# Mutating a nanobody against a three-helix bundle domain

The target is a three-helix bundle dimerization domain-containing protein from Streptacidiphilus.

Target sequence: MPDESPHAAALDIPPDAPPEESPGEPPDEPPDESPDDGAVRDVTVRLETAYRDRCSPEQVSAAVSAAFEKFKDSRIRDFVPVLAERSARVALDGQARAGQRP

Starting nanobody, numbered sequentially: QVQLQESGGGSVQAGGSLTLSCAASGYTPRIRWMGWFRQAPGKENEGVAAIRTKTTDTTYADSVKGRFTISRDNAKDTVYLRMNSLKPEDTAIYYCASASPGGEPGLFHYYWGQGTQVTVSS

All structures and binding effects here are computed, not measured.

## 1. R32L/Y110P

The starting nanobody is our current lead. Its R32 (CDR1) has no steady partner, while Y110 (CDR3) lies against target P81 and V82. Does this mutant bind worse?

Result: No, predicted binding is about the same. P110 keeps V82 and L32 stays unengaged, so the tyrosine ring seems dispensable.

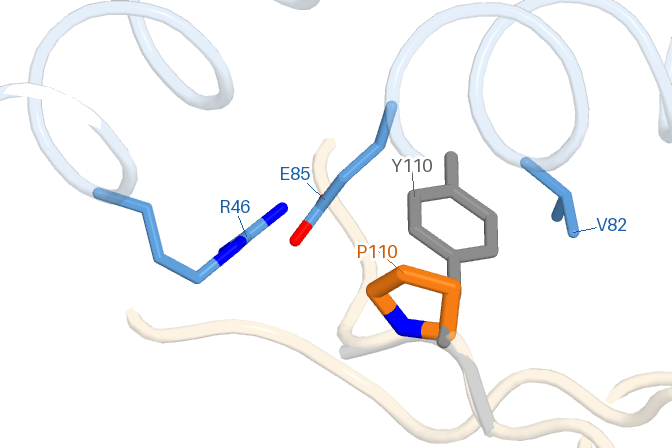
Y110P near target R46, V82 and E85, with the old side chain gray, the new orange and the target blue. Only one of the repeated predictions is pictured each time, with dashes for its possible hydrogen bonds; the text counts only contacts that most of the models share.

## 2. G35N/T59Y/G106S/L107R

Binder G35 grazes target F79, T59 meets I76, L107 meets G38, and G106 is free. Do these mutations cost binding?

Result: Yes, predicted binding falls sharply, and no reliable pose emerges. Crowding near F79 is one possible cause.

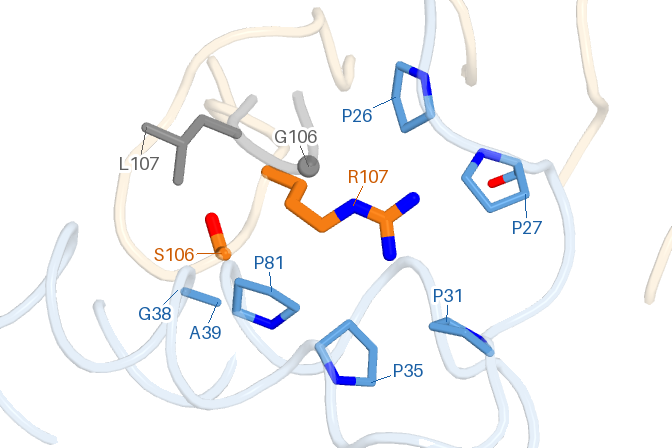
L107R/G106S with target P35, G38 and A39.

## 3. G35P/F108W

Binder G35 and F108 only brush target F79 and D42, respectively. Stronger or weaker?

Result: Much weaker, by prediction. P35 presses on F79 and W108 makes backbone hydrogen bonds with target D42 and R46, but framework contacts to target F71 and R86 disappear. Proline may distort the strand at 35.

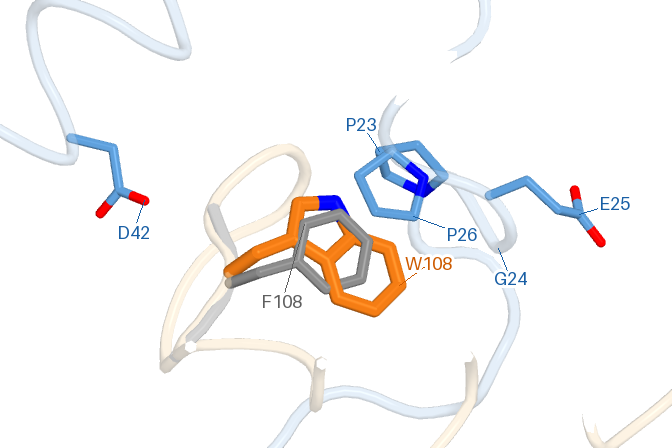
F108W with target E25, P26 and D42.

## 4. R52L

R52 in CDR2 forms salt bridges with target D28 and D78. Does binding go up, down or stay flat?

Result: Far down in the model. Leucine scarcely reaches D78 and cannot pair with a carboxylate, which probably explains the loss.

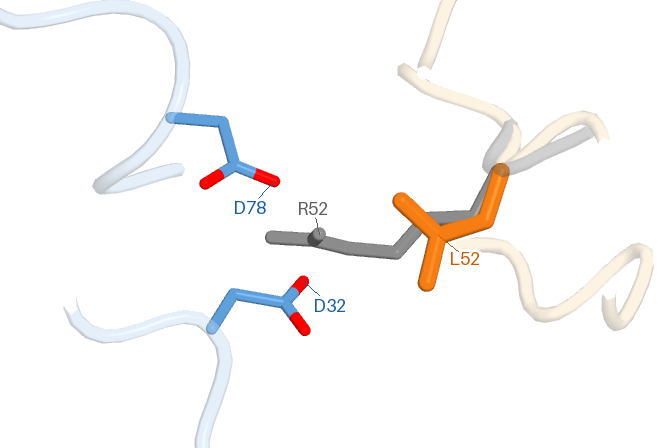
R52L with target D32 and D78.

## 5. H109S

H109 in CDR3 has no lasting contact. Is serine worse here?

Result: No, computed binding is similar. Serine finds no partner either.

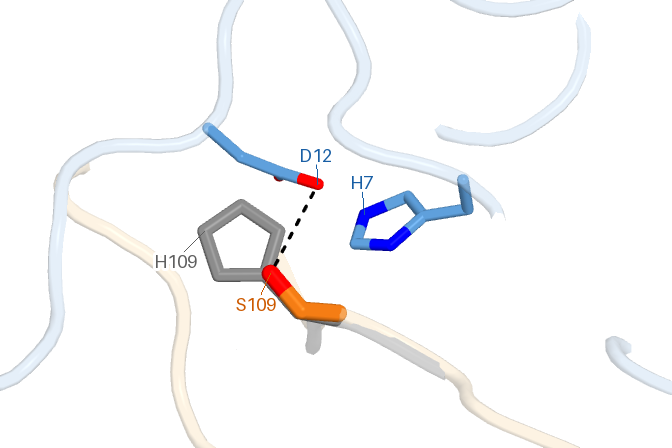
H109S with target H7 and D12.

## 6. T53I/A99T/P105T/F108W

Binder T53 and A99 are unengaged, while P105 grazes target S22 and F108 grazes D42. Is there a cost?

Result: None; predicted binding holds. W108 again forms backbone hydrogen bonds with target D42 and R46. Its tolerance here points to G35P as the likelier problem in mutant 3.

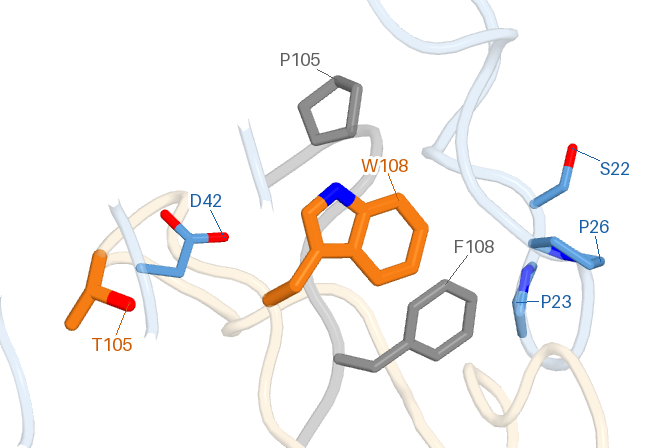
F108W/P105T with target S22, P23 and D42.

## 7. R32K/R52K/F108Y/Y110I

Binder R32 is free, R52 pairs with target D28 and D78, F108 brushes D42, and Y110 covers P81 and V82. Stronger or weaker?

Result: Far weaker, as modelled. K32 gains a salt bridge to target E25, but K52 keeps only D78, I110 keeps only V82, and framework contacts are lost. No single mutation can be blamed.

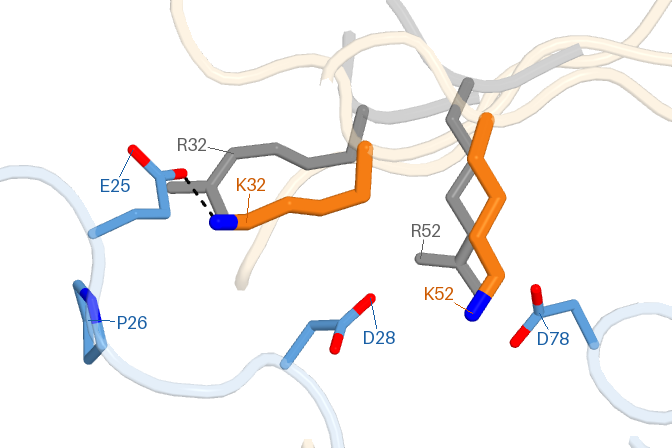
R52K/R32K with target E25, D28 and D78.

## 8. T56G/P101R/L107M/F108S

Binder T56 and P101 lack steady partners, L107 rests on target G38, and F108 skims D42. Up, down or flat?

Result: Up, by prediction, and this mutant becomes the current lead. R101 pairs with target D32, M107 packs against D42 and V45, and S108 makes backbone hydrogen bonds with D42 and R46. Binder H109 now bonds to R46 too. CDR3 probably sits better against this helix, though the mutations share the credit.

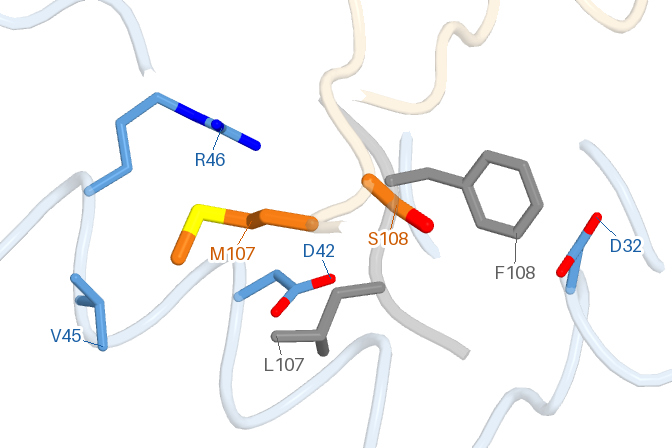
L107M/F108S with target D32, D42, V45 and R46.

## 9. W33N/Y110M

Binder W33 covers target D78, F79 and V82, and Y110 covers V43, P81 and V82. Is this mutant worse than the current lead?

Result: No, it is predicted to bind comparably. N33 hydrogen-bonds to D78, and M110 touches F79 and V82. New framework hydrogen bonds to target R86 and S87 may offset the lost packing.

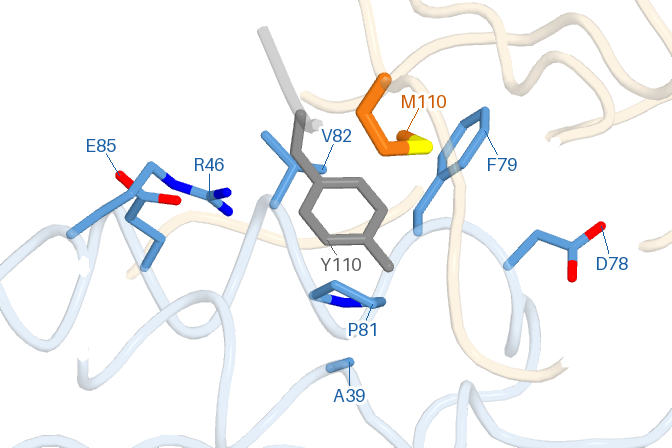
Y110M with target F79, P81 and V82.

## 10. R52H/S108L

Binder R52 pairs with target D78, and S108 has backbone hydrogen bonds with D42 and R46. Do we lose anything?

Result: Yes, computed binding drops. L108 keeps those bonds, but H52 offers D78 only a hydrogen bond. Losing the charge pair is a plausible cause.

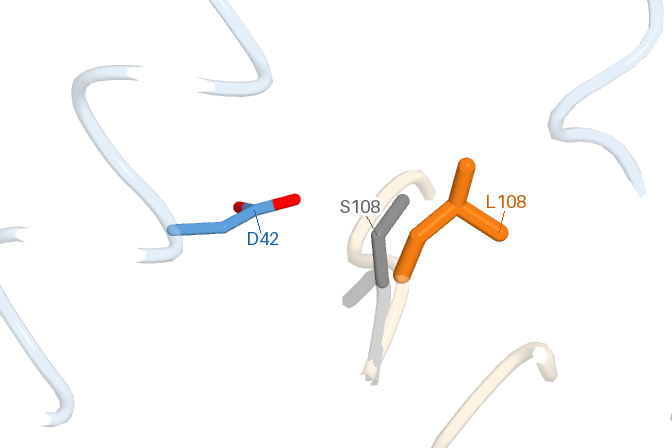
S108L beside target D42.

## 11. T59G/S108L

T59 in CDR2 leans on target I76, and binder S108 bonds to target D42 and R46. Stronger or weaker?

Result: Weaker in the prediction. G59 hardly reaches I76, and this time L108 loses the backbone bonds. Either could matter.

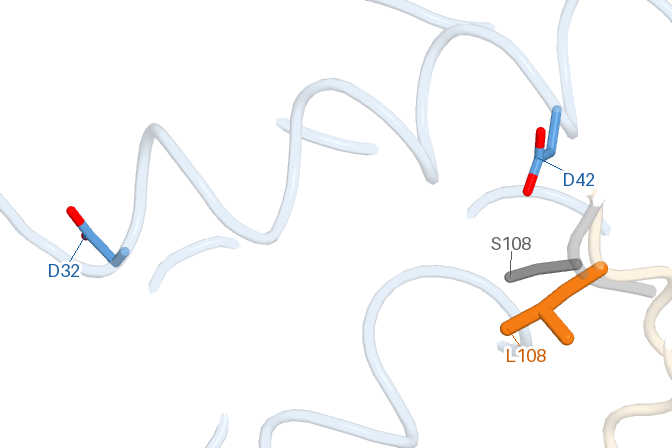
S108L with target D32 and D42.

## 12. Y27N/G35N/S98D/S108V

Binder Y27 is free, G35 grazes target F79, S98 grazes V82, and S108 bonds to D42 and R46. Up, down or flat?

Result: Steeply down by prediction, without a trustworthy pose. Every mutant replacing G35 has fared very badly, suggesting little room there, although none changes it alone.

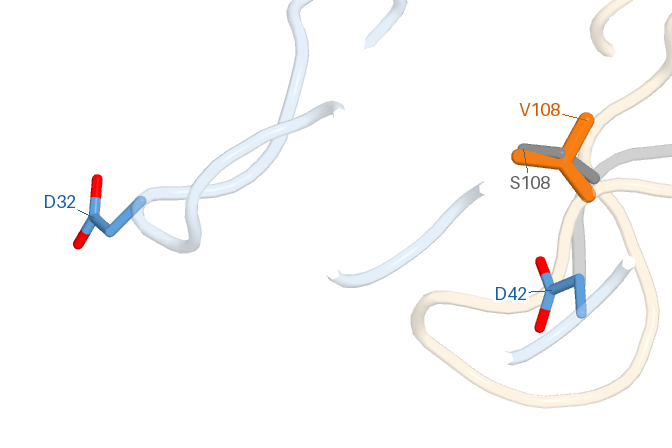
S108V with target D32 and D42.

## 13. Y27R/S98Y/G106Y/M107H

Binder Y27 and G106 are unengaged, S98 skims target V82, and M107 lies on D42 and V45. Is this a worse binder?

Result: Yes, the model has it worse. H107 loses V45, binder S108 loses its bond to target R46, and Y106 merely brushes target P30. The loop seems to fit less well.

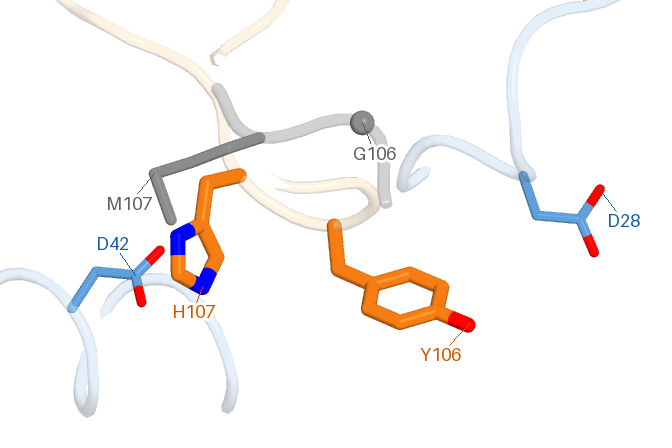
G106Y/M107H with target D28 and D42.

## 14. R32F

Binder R32 only just reaches target E29. Does phenylalanine cost us anything?

Result: Yes, predicted binding declines, and F32 finds no partner. Contacts explain little here. A positive charge may suit the acidic target loop, though R32L/Y110P was tolerated in the starting design.

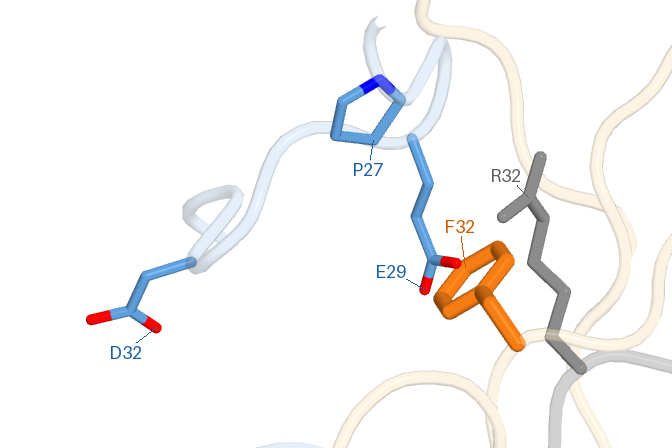
R32F with target P27, E29 and D32.

## 15. T59L/Y111M

Binder T59 touches target I76, while Y111 has no steady partner. Stronger or weaker?

Result: Weaker, as computed. L59 keeps I76, but the pose moves, separating binder A97 from target F79 and binder H109 from target R46. Either mutation might drive that shift.

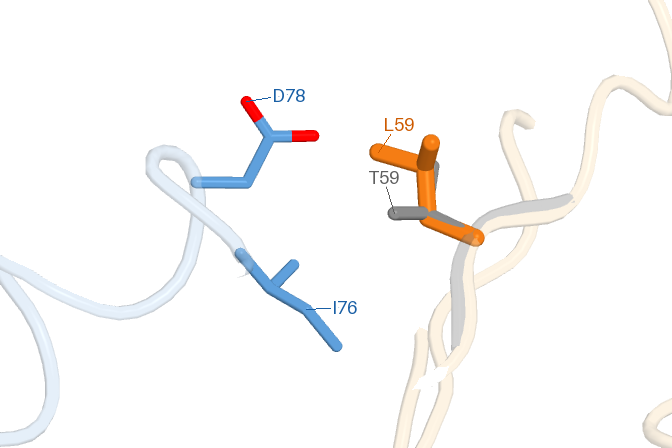
T59L with target I76 and D78.

## 16. R52K/G102N

Binder R52 pairs with target D78, and G102 in CDR3 is free. Up, down or flat?

Result: Down in the model, although K52 keeps the salt bridge and N102 stays unengaged. The contacts leave this unexplained; arginine's broader charged group may suit D78 better, or asparagine may disturb the loop.

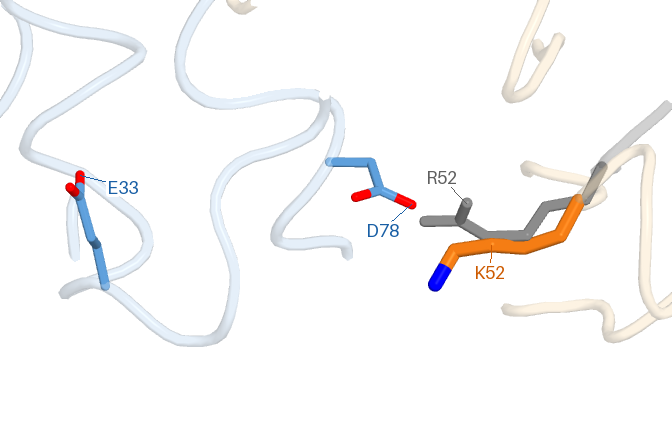
R52K with target E33 and D78.

## 17. W33F

W33 in CDR1 lies across target D78, F79 and V82. Is phenylalanine worse?

Result: No, predicted binding improves, and this mutant becomes the current lead. F33 keeps the same partners, while binder W112 gains target R89. The smaller ring may let the nanobody settle more snugly.

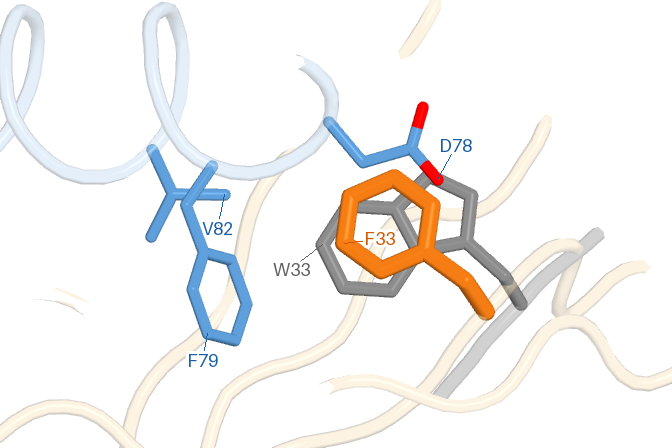
W33F with target D78, F79 and V82.

## 18. A99G/G102S

Neither A99 nor G102 in CDR3 steadily touches the target. Is there a cost in binding?

Result: No, predicted binding rises, and both mutations are kept. Neither new residue makes a lasting contact, so any effect may come through loop shape.

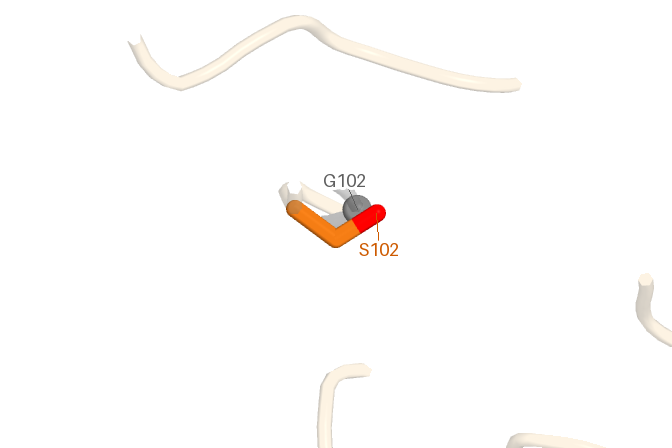
G102S, with no target residue near enough to draw.

## What this target wants

The best design carries W33F/T56G/A99G/P101R/G102S/L107M/F108S and is predicted to bind far better than the start.

Final sequence: QVQLQESGGGSVQAGGSLTLSCAASGYTPRIRFMGWFRQAPGKENEGVAAIRTKTGDTTYADSVKGRFTISRDNAKDTVYLRMNSLKPEDTAIYYCASGSRSGEPGMSHYYWGQGTQVTVSS

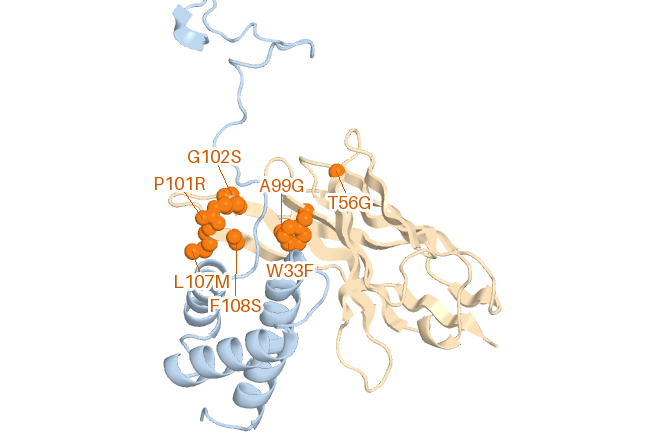
The final complex, with the target pale blue, the binder pale orange and mutated side chains as orange spheres.

The predictions favor nonpolar cover for target F79, V82 and L83, supplied by binder F33, F37, A50 and A97, with Y110 on V82. At 33, phenylalanine beats tryptophan, while 110 tolerates some variety. Binder Y95 and W112 lie against target R86, and T59 against I76.

Around this patch, they favor complementary charges: above all binder R52 against target D78, alongside binder E44 with target K70 and binder D62 with target R75. In CDR3, the favored arrangement puts methionine at 107 against target D42, serine at 108 with backbone bonds to D42 and R46, and H109 bonding to R46.

The predictions argue against replacing binder R52 or putting phenylalanine at 32. Less certainly, since these mutations never come alone, they also argue against replacing G35 or T59 and against leucine or valine at 108.